Designing a nanobody against the chaperone NapD

The target, NapD from Endozoicomonas montiporae: MKHSTIDPVNDKAFTIAGLVVHTLPGCSASVADTLNGFAGVEVHQADPTGKLVVTVEEQAGEKTMIDTISRINQTQGVMSAALVYSHQGTED

The starting nanobody (VHH): QVQLQESGGGLVQPGGSLRLSCAASGRTSGIRSMSWFRQAPGKEREFVATALVKYDFTFYADSVQGRFTVSRDNAKNTVYLQMNSLKPEDTAVYYCAIYKAVSDYTLEDYWGQGTQVTVSS

This is the structural model for those sequences.
């Protein structure tokens, strides 16, 4: 009997969120280093005015996106993190 | 070390178009983004546009959204900025910048010399 009301794992699906993170003045480099150490997080740009472009990737079978974004928001030196896009894809 | 060479600046009438390019050469592994910034006389440098390397994502300042398009040629390590519907307020020196991973979590930024864009009224 097949029964598929919930699929708890899609091992090829992932979610990516793009964030603009604003830091306190003078903190952008140190915040970028900290965020690059978070699982699923990459900093792609850290401009001198305190604006970072960051991606958060949620791996297949994980439900960590909201927690990771919350952790970013609570990082010392971060003033705000705004979601600017999201995408759900399948790795082939 | 990475060398950046911008080109394509010049003088243009309001409403006109220009296409800037910036080629990266040298130690180009680990580039995460290729970006454009600008600085008008007497103003702070401001962000214009970014293209991410790993993802097909682009991001723009509000002031240029819908008028400017950033794109990349991966094979040539080159970023472009197509600037349409130019306004006198777009007059600035435009800088190419890249952000490159140099360790597991450390980025370094590299900047071009800038190219002048002048939109005459």

The site lies mostly on the target's strands, which offer both greasy side chains (Ile16, Val20, Val53, Tyr85) and a largely polar stretch from Glu42 to Asp47. A helix bearing Asp33 and Asn36 and a loop bearing Pro48 complete it.

Every structure and binding effect here is computed, and none has been measured. Residues are numbered sequentially along each chain, not by an antibody scheme. Each mutant is made from, and compared with, the baseline, meaning the best design so far.

Mutant 1. Binder Tyr99, in CDR3, rests on target Gln45, Ala46 and Asp47. Does p.Tyr99Phe retain, exceed or fall short of the baseline's binding? Prediction: it exceeds it, and becomes the baseline. Phe keeps the same partners, and binder Ser33 gains a hydrogen bond to target Gln45. The ring seems to do the work, with no need for a hydroxyl.

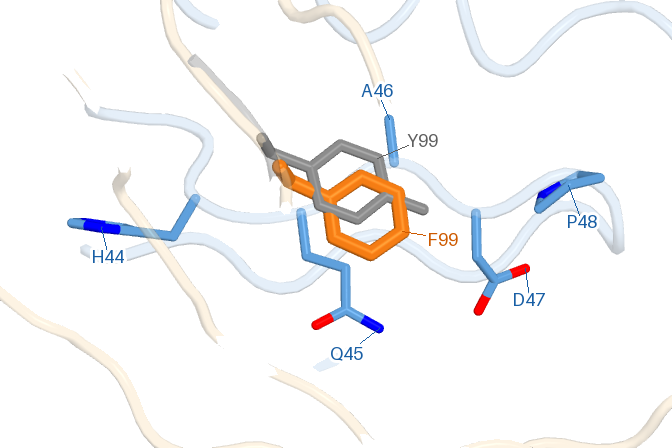
Binder change p.Tyr99Phe near target Gln45, Ala46 and Asp47, with the old side chain gray, the new one orange and target residues blue. Throughout, dashed lines are the polar contacts of just the one model drawn; some don't hold up in repeat predictions, and the text doesn't count them.

Mutant 2. Binder Phe99 now covers that same stretch of the target. Does p.Phe99His reduce affinity? Prediction: yes, sharply. No reliable bound arrangement emerges. His is aromatic too, but its smaller, more polar ring probably makes a poor cover for this surface.

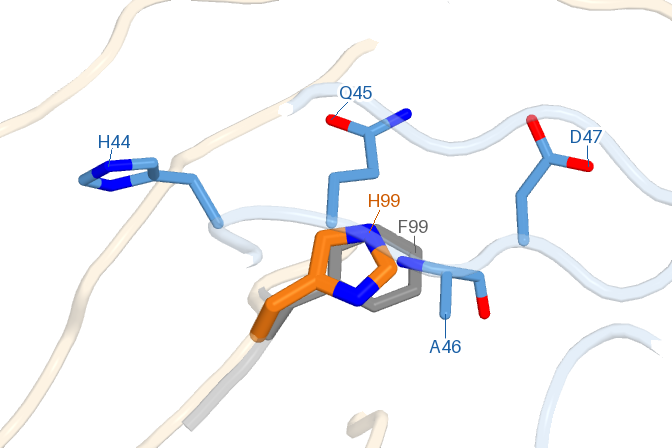
p.Phe99His, overlaid on the baseline's pose, near target Gln45, Ala46 and Asp47.

Mutant 3. Binder Thr50, in CDR2, sits against target Gln45 and hydrogen-bonds to it. Suppose p.Thr50Gly were present: would this be a poorer binder? Prediction: yes, a much poorer one. Gly makes no lasting contact, while binder Phe59 picks up target Gln45 and loses Val84. Removing the side chain likely costs both a polar anchor and support for its neighbours.

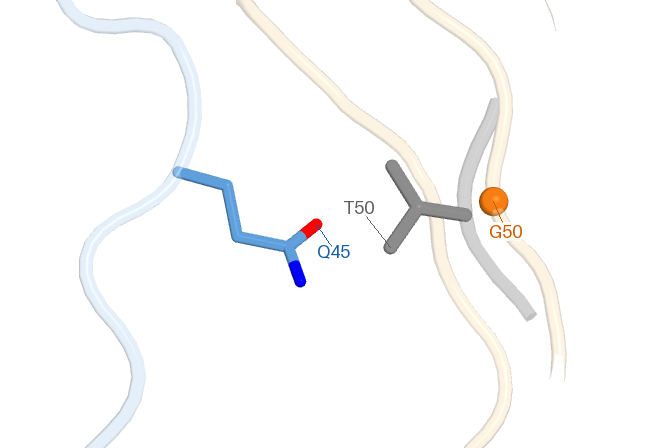
p.Thr50Gly beside target Gln45.

Mutant 4. Binder Leu52, in CDR2, nestles against target His44 and Val53. Does p.Leu52Ala strengthen or weaken the complex? Prediction: it weakens it greatly. The nanobody can no longer be placed with confidence. A lone methyl group is presumably too short to fill the space Leu occupies.

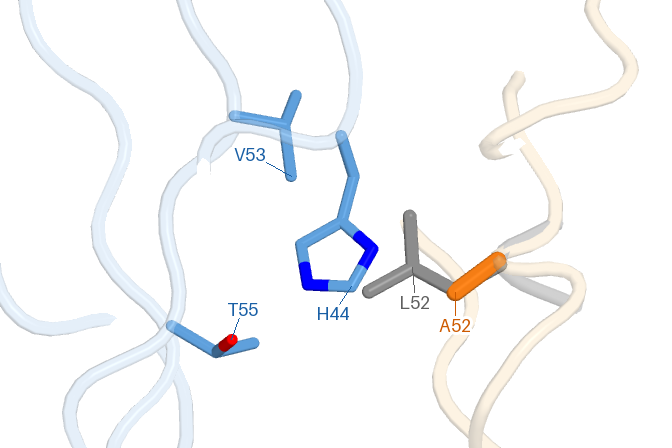
p.Leu52Ala, overlaid on the baseline's pose, near target His44 and Val53.

Mutant 5. Binder Tyr55, in CDR2, touches target Ile16, His44 and Thr55, while binder Phe99 lies along Gln45 to Asp47. Could p.Tyr55Phe together with p.Phe99Tyr boost binding? Prediction: no, binding likely drops steeply, and the pose becomes uncertain. The pair removes one hydroxyl and restores another. Undoing mutant 1 plausibly costs something, but p.Tyr55Phe is never tested alone, so its share is unknown.

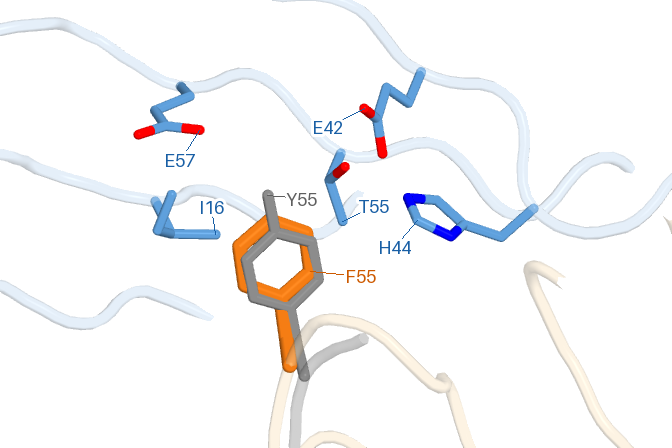
p.Tyr55Phe near target Ile16, His44 and Thr55.

Mutant 6. Binder Ser33, in CDR1, hydrogen-bonds to the backbone of target His44 and to Gln45. How does p.Ser33Leu affect the favourability of binding? Prediction: it goes far down, leaving no dependable model of the complex. Leu has no hydroxyl to offer, and its bulk probably crowds a spot close to the target's backbone.

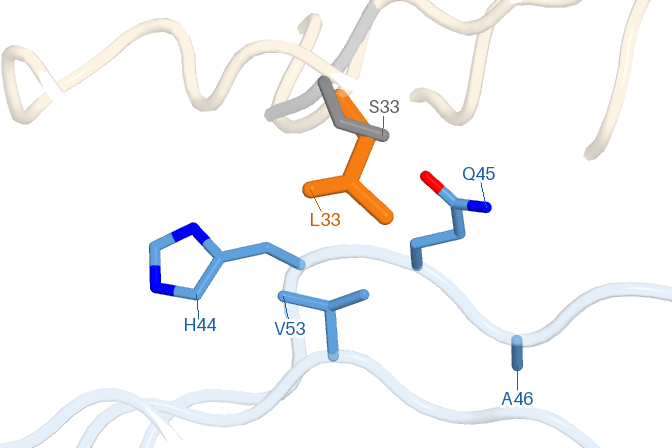
p.Ser33Leu, overlaid on the baseline's pose, near target His44 and Gln45.

Mutant 7. Binder Tyr55 still meets target Ile16, His44 and Thr55, and binder Asp104, in CDR3, only grazes target Asn36. Does p.Tyr55Trp with p.Asp104Thr match, exceed or fall short of the baseline? Prediction: it exceeds it, and both changes carry forward. Trp keeps target Ile16 and Thr55 and trades His44 for Glu57, while Thr104 stays marginal. The broader ring may cover the strands better, or shedding a negative charge may suit this acidic target. Neither change is isolated.

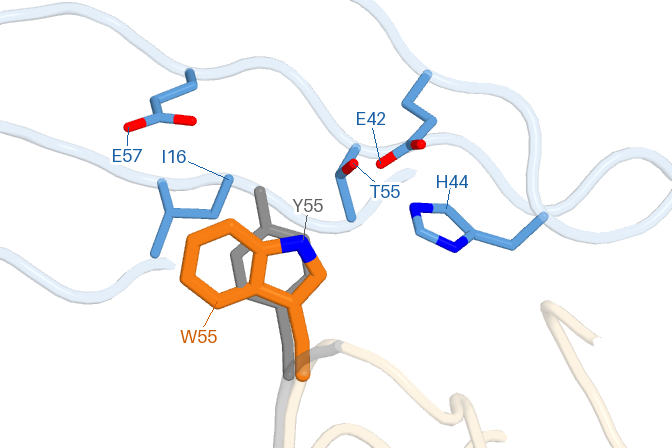
p.Tyr55Trp near target Ile16, His44, Thr55 and Glu57.

Mutant 8. Binder Leu52 contacts target His44 and Val53, and binder Phe59, also in CDR2, spans target Val20, Val53, Val84 and Tyr85. Do p.Leu52Phe and p.Phe59Ile together reduce affinity? Prediction: yes, severely. The modelling finds no convincing fit. A ring may be too large at 52, Ile may be too small to span the patch at 59, or both.

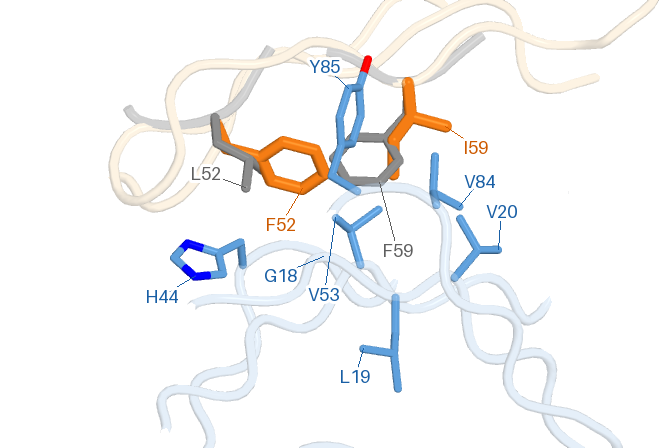
p.Leu52Phe and p.Phe59Ile, overlaid on the baseline's pose, near target Val20, His44, Val53, Val84 and Tyr85.

Mutant 9. Binder Leu52 remains against target His44 and Val53. With p.Leu52Ile, would the nanobody become a poorer binder? Prediction: yes, a poorer one. Ile keeps both partners, but binder Phe57 loses touch with target Ile16. Since Ile has Leu's size and branches closer to the backbone, shape appears to matter here as well as volume.

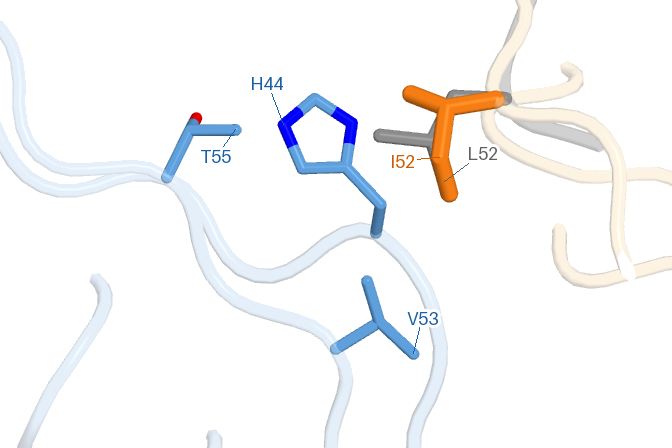
p.Leu52Ile near target His44 and Val53.

Mutant 10. In CDR3, binder Tyr105 lies on target helix residues Asp33, Asn36 and Gly37, with a backbone hydrogen bond to Asn36. Binder Asp109 just brushes target Pro48. Does p.Tyr105Asn with p.Asp109Ile strengthen or weaken the complex? Prediction: it weakens it. Asn105 keeps the backbone bond but touches only Asn36. Ile109 settles on Pro48, while binder Trp111 loses that contact and binder Ser33 loses its bond to target Gln45. Reduced helix coverage is a plausible cause, though either change could be responsible.

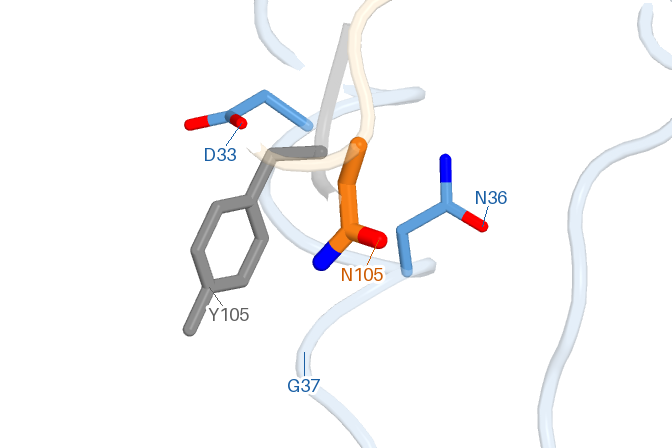
p.Tyr105Asn near target Asp33, Asn36 and Gly37.

Mutant 11. Binder Phe99 presses on target Gln45, Ala46 and Asp47. Could p.Phe99Leu boost binding? Prediction: no, it likely cuts binding heavily, and the nanobody's position is left unresolved. Leu is hydrophobic but not flat, which suggests that greasiness alone cannot replace the ring.

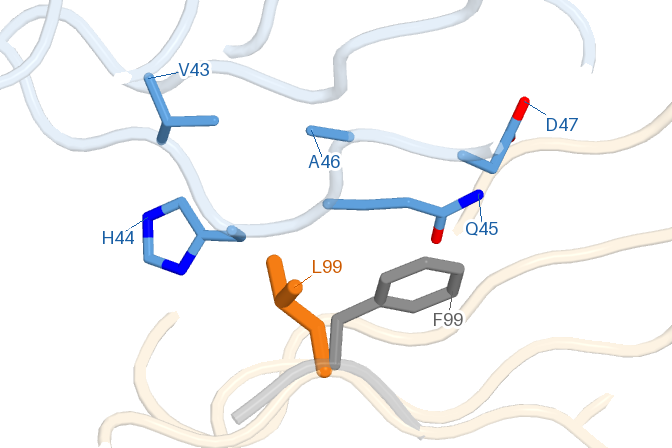
p.Phe99Leu, overlaid on the baseline's pose, near target Gln45, Ala46 and Asp47.

Mutant 12. Binder Arg32, in CDR1, forms a salt bridge with target Glu42, hydrogen-bonds to Asn36 and the Val43 backbone, and leans on His44. What does p.Arg32Tyr do to the favourability of binding? Prediction: it falls a long way, with no trustworthy pose. Tyr lacks the positive charge and multiple hydrogen-bond donors that presumably let Arg tie the target's helix and strand together.

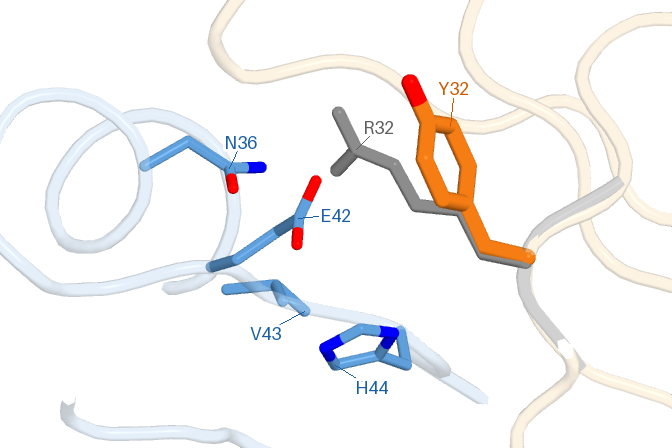
p.Arg32Tyr, overlaid on the baseline's pose, near target Asn36, Glu42, Val43 and His44.

Mutant 13. Binder Thr58, in CDR2, hydrogen-bonds to target Tyr85 through both backbone and side chain. Does p.Thr58Tyr retain, exceed or fall short of the baseline's binding? Prediction: it exceeds it, and joins the baseline. Only the backbone bond survives, and binder Trp55 loses contact with target Thr55. The contacts do not explain the gain, though they suggest Thr's side-chain bond is dispensable.

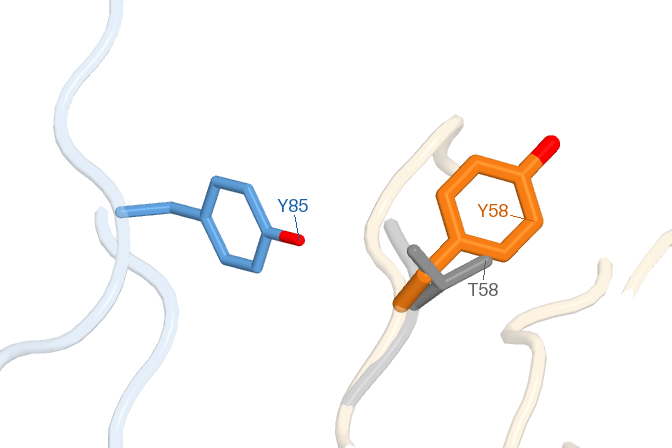
p.Thr58Tyr beside target Tyr85.

Mutant 14. Binder Lys54, in CDR2, only skims target Glu42 in the current baseline. Does p.Lys54Asn reduce affinity? Prediction: yes, it does. Asn has no persistent partner on the target. Opposite charges attract without close contact, so Lys may contribute more than its slight touch implies.

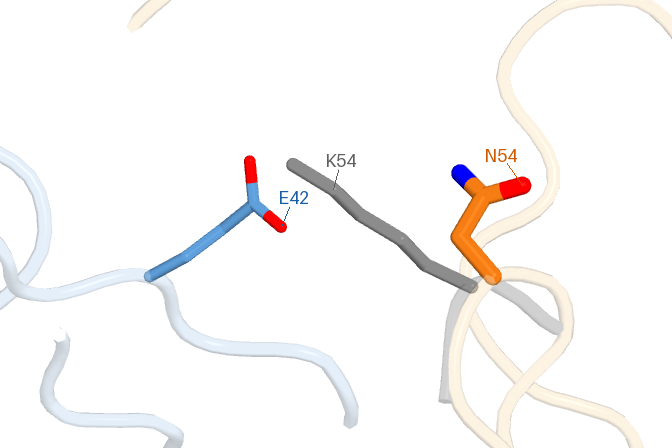
p.Lys54Asn near target Glu42.

Mutant 15. Binder Phe57, in CDR2, stretches over target Ile16, Gly18, Thr55 and Tyr85. Would p.Phe57Leu make a poorer binder? Prediction: yes, it would. Leu reaches only Tyr85, although binder Trp55 regains target Thr55. Gly18 has no side chain and probably leaves a shallow hollow that a flat ring fills better.

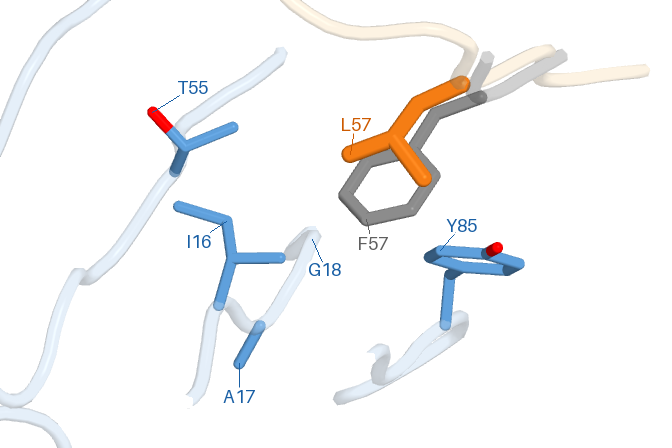
p.Phe57Leu near target Ile16, Gly18, Thr55 and Tyr85.

Mutant 16. Binder Phe99 sits on target Gln45, Ala46 and Asp47. Does p.Phe99Thr strengthen or weaken the complex? Prediction: it weakens it markedly, and no clear binding mode remains. Thr is short and polar, so like His and Leu it probably cannot supply the broad, flat face this stretch takes.

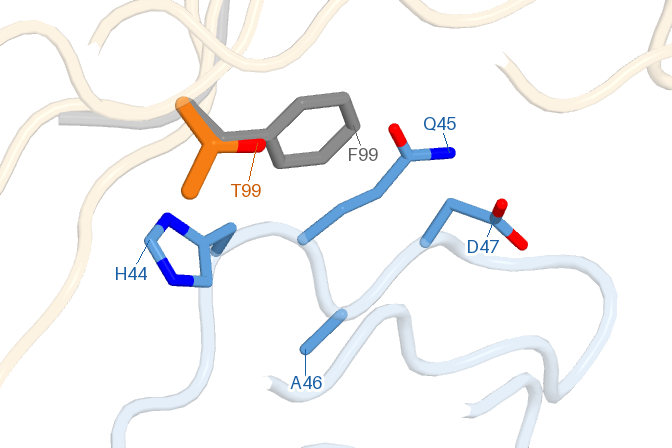
p.Phe99Thr, overlaid on the baseline's pose, near target Gln45, Ala46 and Asp47.

The best design overall is mutant 13, which carries p.Tyr55Trp, p.Thr58Tyr, p.Tyr99Phe and p.Asp104Thr. It is predicted to bind far better than the start, with a confidently modelled interface.

Its sequence: QVQLQESGGGLVQPGGSLRLSCAASGRTSGIRSMSWFRQAPGKEREFVATALVKWDFYFYADSVQGRFTVSRDNAKNTVYLQMNSLKPEDTAVYYCAIFKAVSTYTLEDYWGQGTQVTVSS

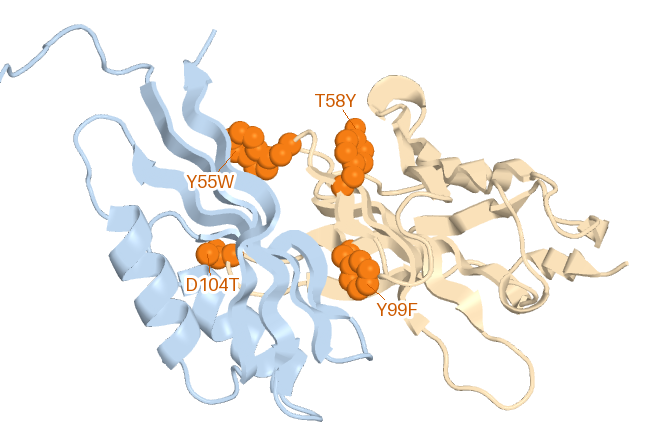
The whole final complex, with the target pale blue, the binder pale orange and side chains that differ from the start as orange spheres.

So what does NapD want from a binder? Along the target's polar stretch, the predictions favor Arg at binder position 32 for Glu42 and Asn36, and small hydroxyl side chains at 33 and 50 for His44 and Gln45. They also favor keeping the positive Lys54 near Glu42. Binder position 99 does best with Phe across target Gln45 to Asp47, with Tyr behind it and His, Leu and Thr far behind.

On the greasier strands, the predictions favor Leu at binder position 52 against target His44 and Val53, and Phe at 57 over Ile16 and Gly18. Tyr is preferred to Thr at 58, where the bond to target Tyr85 comes from the backbone. The final model also places binder Trp55 on target Phe14 and Ile16, Phe59 on the valines and Tyr85, and Tyr105 on the helix. Those rings look worth keeping, though their positions, like 104, are only tested in paired changes.

The predictions argue against shrinking or reshaping the side chains that fill the interface, putting hydrophobic bulk at binder position 33, stripping the side chain from 50, and giving up the positive charges that face target Glu42.